# Nanobody variants against a Thioalkalivibrio ferredoxin

The nanobody covered a surface formed by two stretches of β-strand and their neighbouring loops on the 3-phenylpropionate dioxygenase ferredoxin subunit from Thioalkalivibrio. This patch combined accessible backbone groups with aromatic and aliphatic side chains, bordered by charged residues.

Target sequence: MSDWVNVAPAGEIEPGKHQLVDVDDVPIAVFNIDGSYYAIEDLCSHEEYPIAEGEVKDNRITCPQHGAEFCLRTGAALTAPAYEPLTTFPVRIHEGVVQVRDDRWD

Starting nanobody sequence: QLQLVESGGGLVQPGGSLRLSCAASGFTVGDYDMAWVRQPHGKGLEYIATIGSEDGSAYYSDSVKGRFTISRDNAKNTLYLQMNSLKPEDTAMYYCARLDHTERGILLYKGQGTQVTVSS

Residues are numbered sequentially along each chain, not by an antibody scheme. All structures and binding outcomes were predicted by computer, not measured.

At the start, the binder's CDR3 loop lay against the target strands Ser36–Tyr38 and Val91–His94. Binder Leu45, Tyr47 and Tyr59 extended the footprint onto adjacent loops. Each candidate carried one mutation in the parent sequence, meaning the best design at that point, and was compared with it.

## 1. Ile106Gln

Ile106Gln left predicted binding about the same. In CDR3, isoleucine rested against target Tyr37, Val91, Arg92 and Ile93, and its backbone hydrogen-bonded to that of Tyr37. Glutamine kept these contacts and added a hydrogen bond to the target Ile93 backbone, while binder Arg104 gained a backbone bond with target Val91. The cost of partly burying a polar amide may have offset these gains.

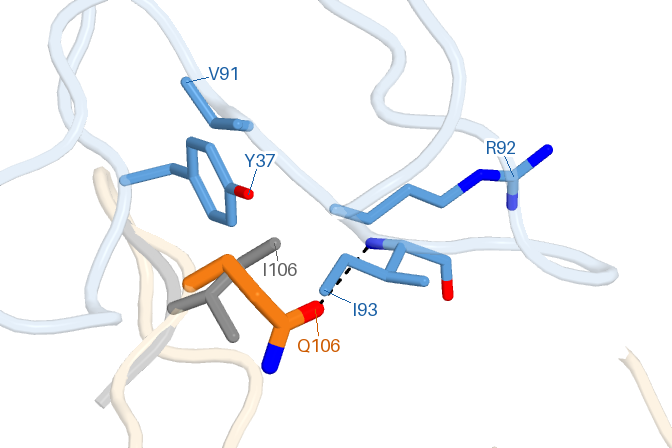
Ile106Gln beside target Tyr37, Val91, Arg92 and Ile93, with the old side chain gray, the new one orange and target residues blue. Only one of the repeated predictions is pictured each time, with dashes for its possible hydrogen bonds; only those that persist from model to model count as bonds in the text.

## 2. Ile106Tyr

Ile106Tyr was predicted to impair binding. Whereas isoleucine had nestled between target Tyr37 and Val91–Ile93, tyrosine could not be placed reliably. Its rigid ring was probably too bulky for the space.

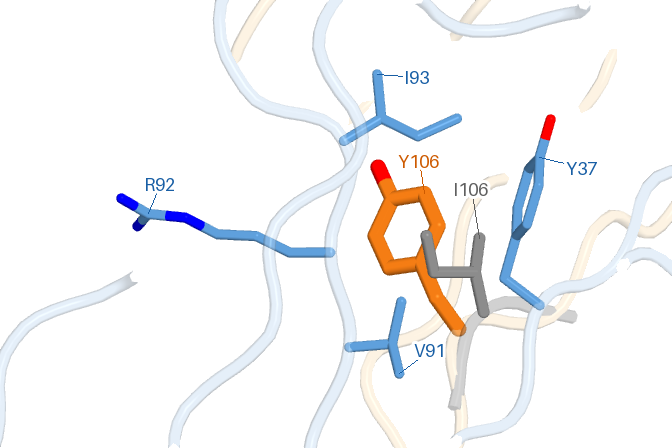
Ile106Tyr with target Tyr37, Val91, Arg92 and Ile93.

## 3. Ile106Val

With Ile106Val the modelled interface improved, and this candidate became the parent sequence. Valine retained the packing and the backbone bond to target Tyr37, and binder His101 gained a hydrogen bond to the target Ile93 backbone. Valine shares isoleucine's β-branching, which suits an extended backbone, and being one carbon smaller may have let the loop settle more comfortably.

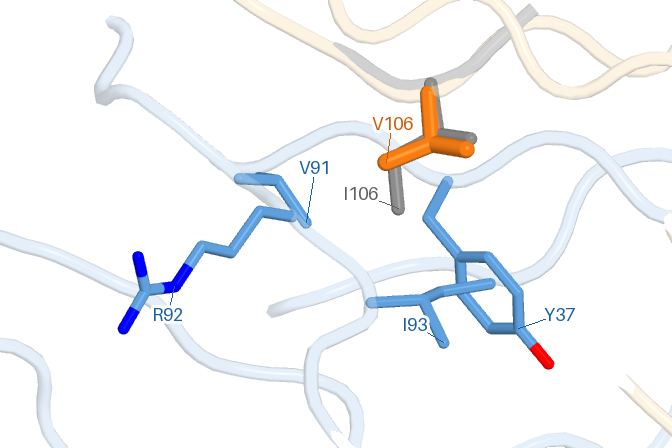
Ile106Val among target Tyr37, Val91, Arg92 and Ile93.

## 4. Tyr59Asn

Tyr59Asn scored about level with the parent sequence and was not kept. At this position flanking CDR2, asparagine lay against target Glu95 and Gly96 as tyrosine had. Covering this target loop apparently did not require an aromatic ring.

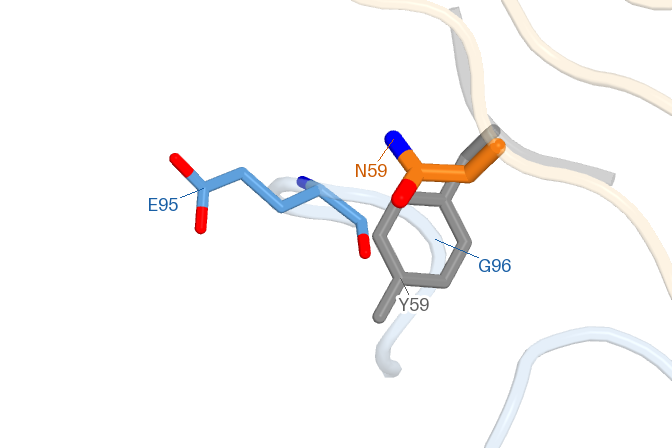
Tyr59Asn beside target Glu95 and Gly96.

## 5. His101Tyr

His101Tyr scored below the parent sequence. Both versions of this CDR3 residue leaned on target Arg92 and hydrogen-bonded to the backbone of target Ile93, so the contacts did not explain the decline. The larger ring may have been harder to accommodate.

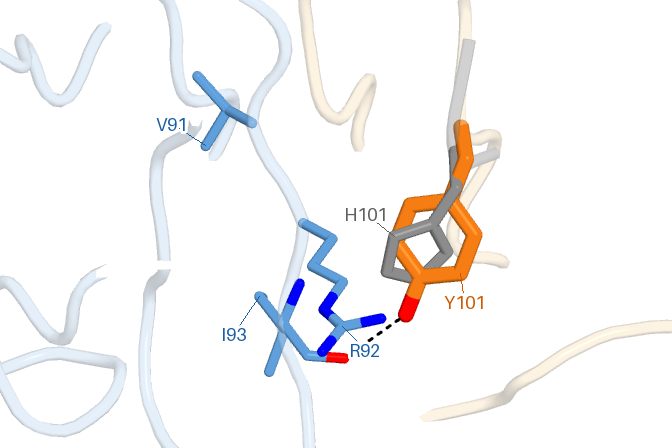
His101Tyr near target Val91, Arg92 and Ile93.

## 6. Gly105Lys

Gly105Lys made little difference to predicted binding. The CDR3 glycine had only grazed target Tyr37, Tyr38 and Val91. Lysine packed against Tyr38, and binder Arg104 gained a hydrogen bond to target Thr88. Restraining a long, flexible side chain may have cost as much as these contacts returned, and glycine stayed.

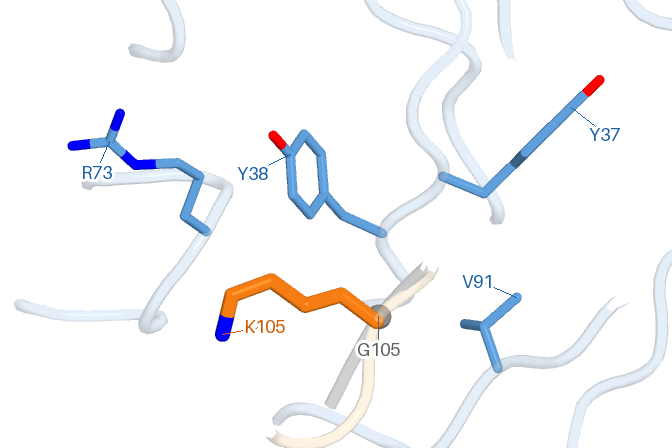
Gly105Lys with target Tyr37, Tyr38, Arg73 and Val91.

## 7. Thr50Glu

Thr50Glu made the nanobody less likely to bind, by the model. Threonine, at the base of CDR2, had brushed target Gly96, and glutamate made only marginal contact with Gly96 and Ile93. Elsewhere, binder Leu45 lost its packing against target Asp34, and binder Tyr47 lost contact with target Gly11 and its packing against Gly35. A longer, charged side chain without a partner may have disturbed the neighbouring framework contacts.

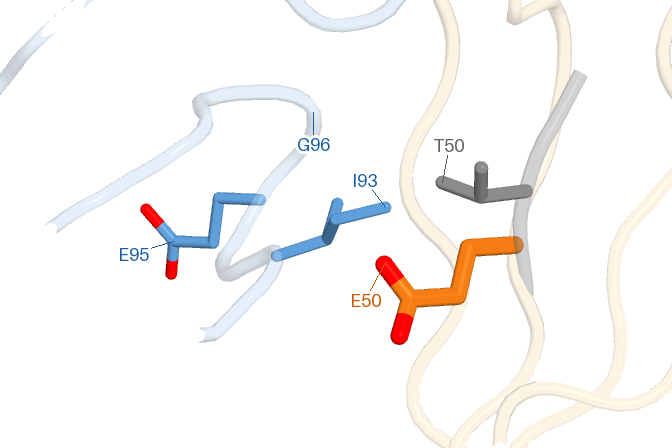
Thr50Glu near target Ile93, Glu95 and Gly96.

## 8. Arg104Gln

Arg104Gln scored about the same as the parent sequence. The CDR3 arginine had formed a salt bridge with target Asp103, hydrogen-bonded to the target Thr88 backbone and rested on Thr88 and Phe89. Glutamine gave these up and merely skimmed target Tyr37, Tyr38, Arg73 and Thr74. Arginine was retained, but its contacts seemed to add little, perhaps because water competes well for such polar groups.

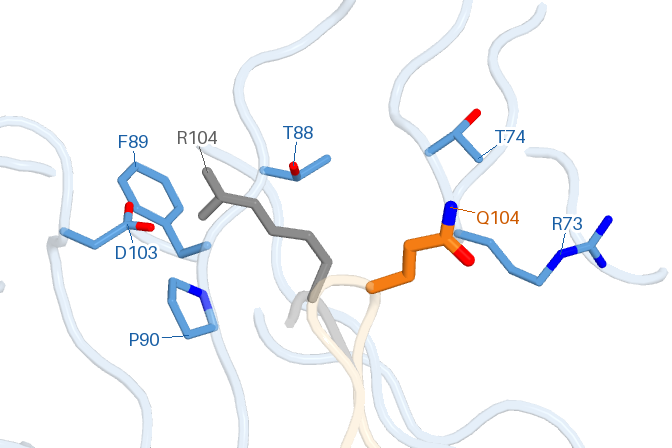
Arg104Gln with target Arg73, Thr74, Thr88, Phe89, Pro90 and Asp103.

## 9. Leu108His

With Leu108His the modelled interface deteriorated sharply. Leucine, near the end of CDR3, had covered target Gly35 and made a backbone hydrogen bond to target Ser36, whereas the position of histidine was uncertain. A glycine leaves the target backbone open to close nonpolar packing, which a polar, planar imidazole may have been unable to reproduce.

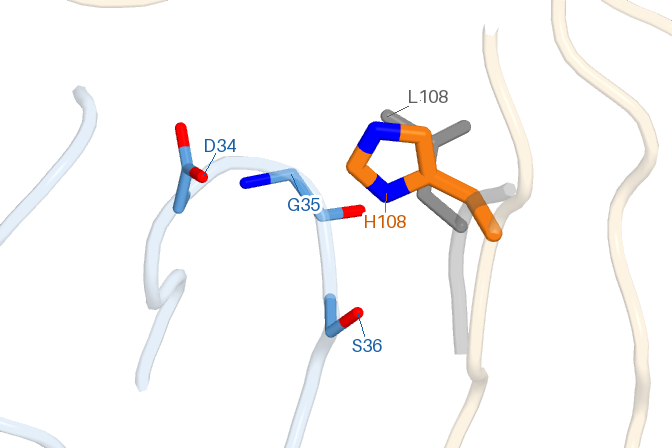
Leu108His beside target Asp34, Gly35 and Ser36.

## 10. His101Asn

His101Asn was predicted to be roughly neutral and was not carried forward. Asparagine preserved both the contact with target Arg92 and the hydrogen bond to the target Ile93 backbone. Set beside the tyrosine result, this suggested that the site suited a compact polar side chain.

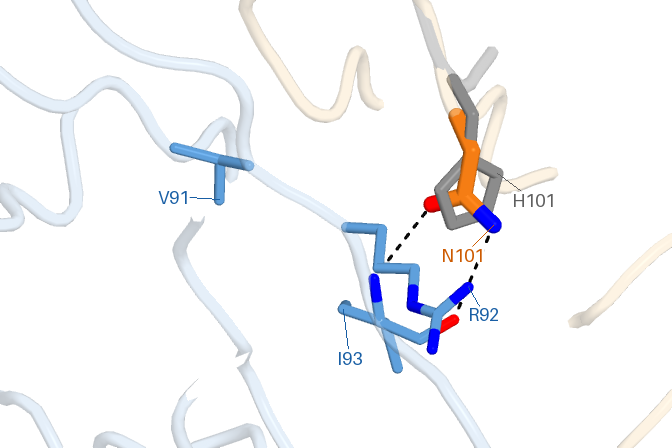
His101Asn near target Val91, Arg92 and Ile93.

## 11. Gly105Leu

Gly105Leu scored on a par with the parent sequence, which stayed unchanged. In place of glycine's faint contacts, leucine lay against target Tyr38 and Arg73. Binder Arg104 also gained a hydrogen bond to target Thr88 and a backbone bond with target Val91. As with lysine, a large side chain fitted here without a net predicted benefit.

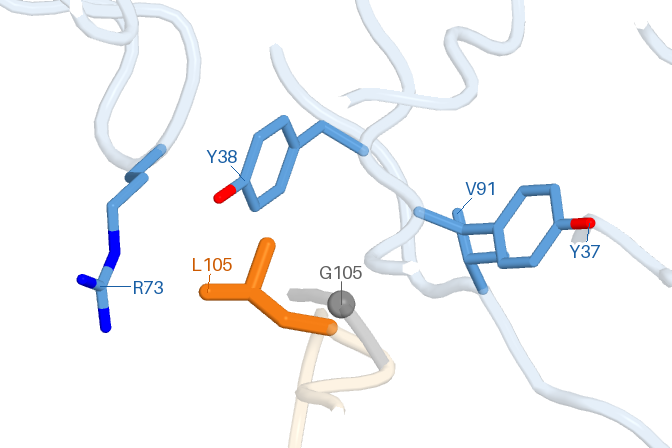
Gly105Leu with target Tyr37, Tyr38, Arg73 and Val91.

## 12. Tyr59Phe

Tyr59Phe had no clear effect on predicted binding, and tyrosine was kept. Phenylalanine covered target Glu95 and Gly96 just as tyrosine did, suggesting that the hydroxyl group contributed little.

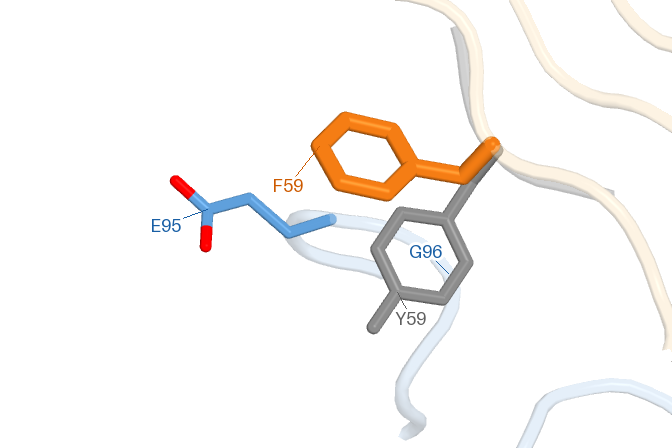
Tyr59Phe beside target Glu95 and Gly96.

## 13. Gly52Glu

Gly52Glu was predicted to improve binding and joined Ile106Val in the parent sequence. This CDR2 glycine had made no stable contact with the target, whereas glutamate hydrogen-bonded to the backbone of target Glu95. A carboxylate can accept a bond from a backbone amide even when that residue is itself acidic, and this extra attachment plausibly accounted for the gain.

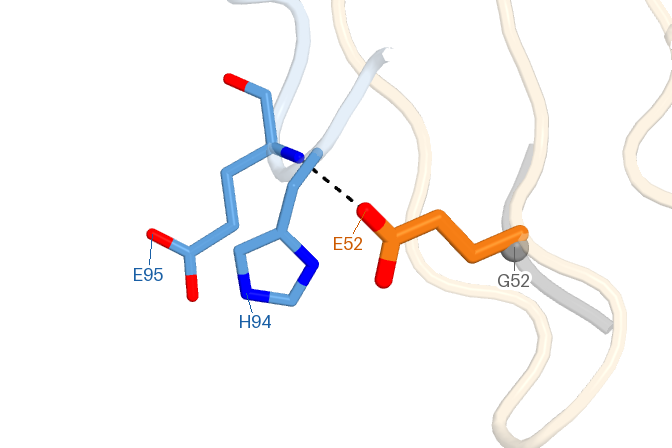
Gly52Glu near target His94 and Glu95.

## 14. Arg104Leu

Arg104Leu scored close to the new parent sequence and was not adopted. The salt bridge to target Asp103 and the contacts with target Thr88 and Phe89 gave way to glancing contacts with target Tyr37, Tyr38, Arg73 and Thr74. Tolerance of both a polar and a nonpolar replacement implied that the interface did not depend on this arginine.

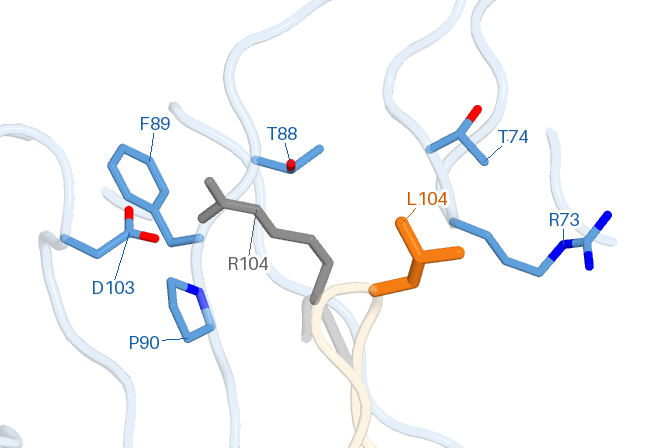
Arg104Leu with target Arg73, Thr74, Thr88, Phe89, Pro90 and Asp103.

## 15. Glu54Asp

Glu54Asp left the modelled interface essentially unchanged. Neither residue at this CDR2 position made lasting contact with the target, so shortening the side chain while keeping its charge presumably had little to act on. Glutamate remained.

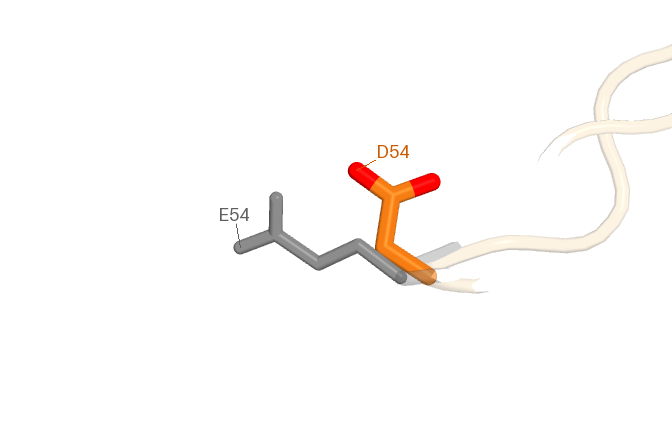
Glu54Asp, with no target residue close enough to be drawn.

## 16. Tyr59Arg

Tyr59Arg scored far below the parent sequence. Arginine kept tyrosine's packing against target Glu95 and Gly96, and added both a salt bridge to Glu95 and a hydrogen bond to its backbone, so the contacts alone did not account for the loss. One possibility is that the long, positive side chain interfered with binder Glu52, which engaged the same target residue.

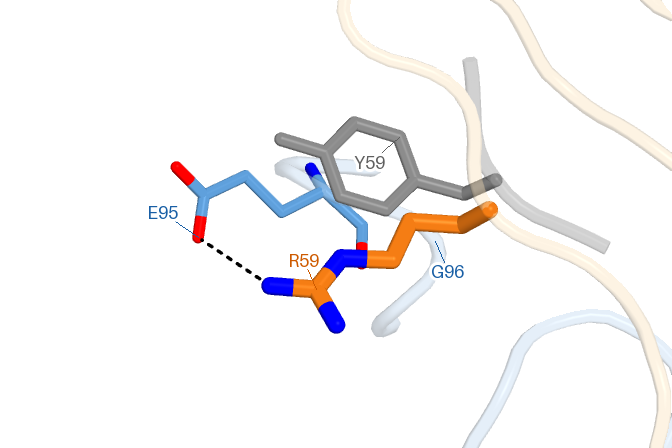
Tyr59Arg beside target Glu95 and Gly96.

## 17. Gly105Ala

Gly105Ala made the nanobody more likely to bind, by the model, and was added to the parent sequence. Alanine rested on target Tyr38, which glycine had scarcely reached. Binder Glu103 also came close to target Asp103, a like-charge pairing that would ordinarily be unfavourable. Lysine and leucine had contacted Tyr38 without benefit, so alanine's advantage may have lain in supplying that contact with no flexible side chain to restrain. Those candidates lacked Gly52Glu, however, making the comparison imperfect.

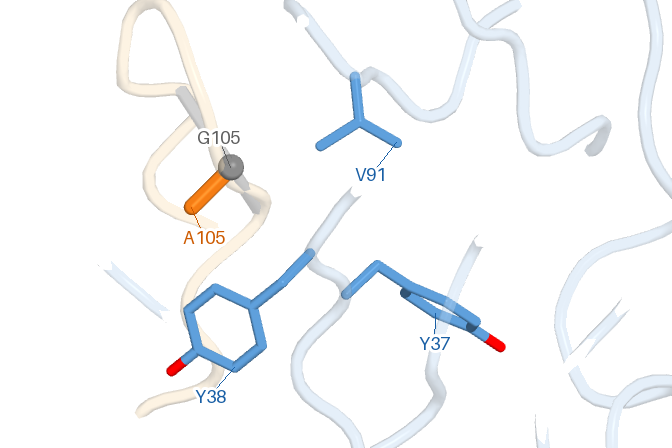
Gly105Ala with target Tyr37, Tyr38 and Val91.

## 18. Tyr59Phe

Tyr59Phe, now in a parent sequence containing Glu52 and Ala105, again left predicted binding about the same and was not kept. Either ring lay against target Glu95 and Gly96, so the hydroxyl still appeared dispensable with binder Glu52 attached to the same loop.

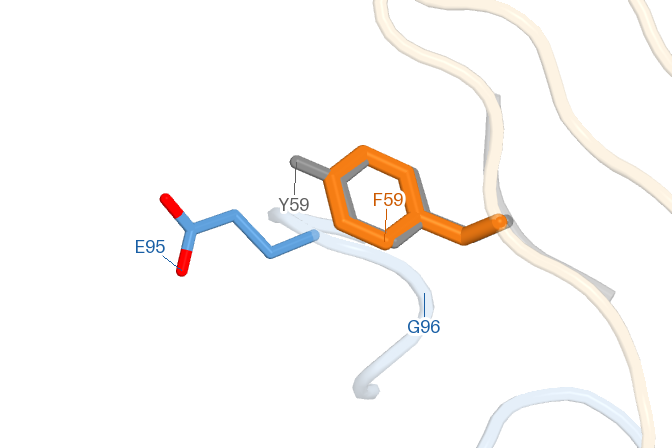
Tyr59Phe with target Glu95 and Gly96.

## The resulting design and the target's preferences

The best design overall was Gly52Glu + Gly105Ala + Ile106Val. It scored far above the starting nanobody, and its interface was predicted with confidence.

Final nanobody sequence: QLQLVESGGGLVQPGGSLRLSCAASGFTVGDYDMAWVRQPHGKGLEYIATIESEDGSAYYSDSVKGRFTISRDNAKNTLYLQMNSLKPEDTAMYYCARLDHTERAVLLYKGQGTQVTVSS

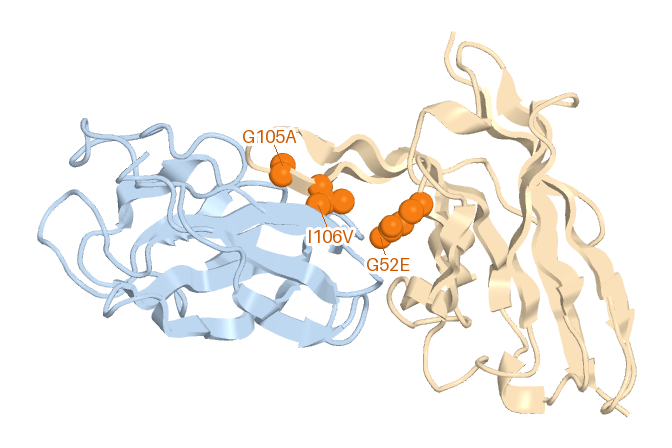
The whole final complex, with the target pale blue, the binder pale orange and the side chains from Gly52Glu + Gly105Ala + Ile106Val as orange spheres.

The predictions favoured a CDR3 that fitted closely against the target strands, with backbone hydrogen bonds from binder positions 106 and 108 to target Tyr37 and Ser36. The preferred side chains were aliphatic: alanine at 105 against target Tyr38, valine at 106 between target Tyr37 and Val91–Ile93, and leucine at 108 over target Gly35. Binder position 101 suited histidine or asparagine beside target Arg92, although its hydrogen bond to target Ile93 was absent from the final model. Binder Leu45, Tyr47 and Leu107 also supplied packing but were never varied.

At the target's Glu95–Gly96 loop, the predictions favoured glutamate at binder position 52 to reach the backbone, and an uncharged residue at 59, where tyrosine, phenylalanine and asparagine performed similarly. Binder positions 54 and 104 tolerated the replacements tried. The model disfavoured tyrosine at binder positions 101 and 106, glutamate at 50 and, most strongly, histidine at 108 and arginine at 59. On this surface, side-chain fit appeared to matter more to predicted binding than salt bridges did.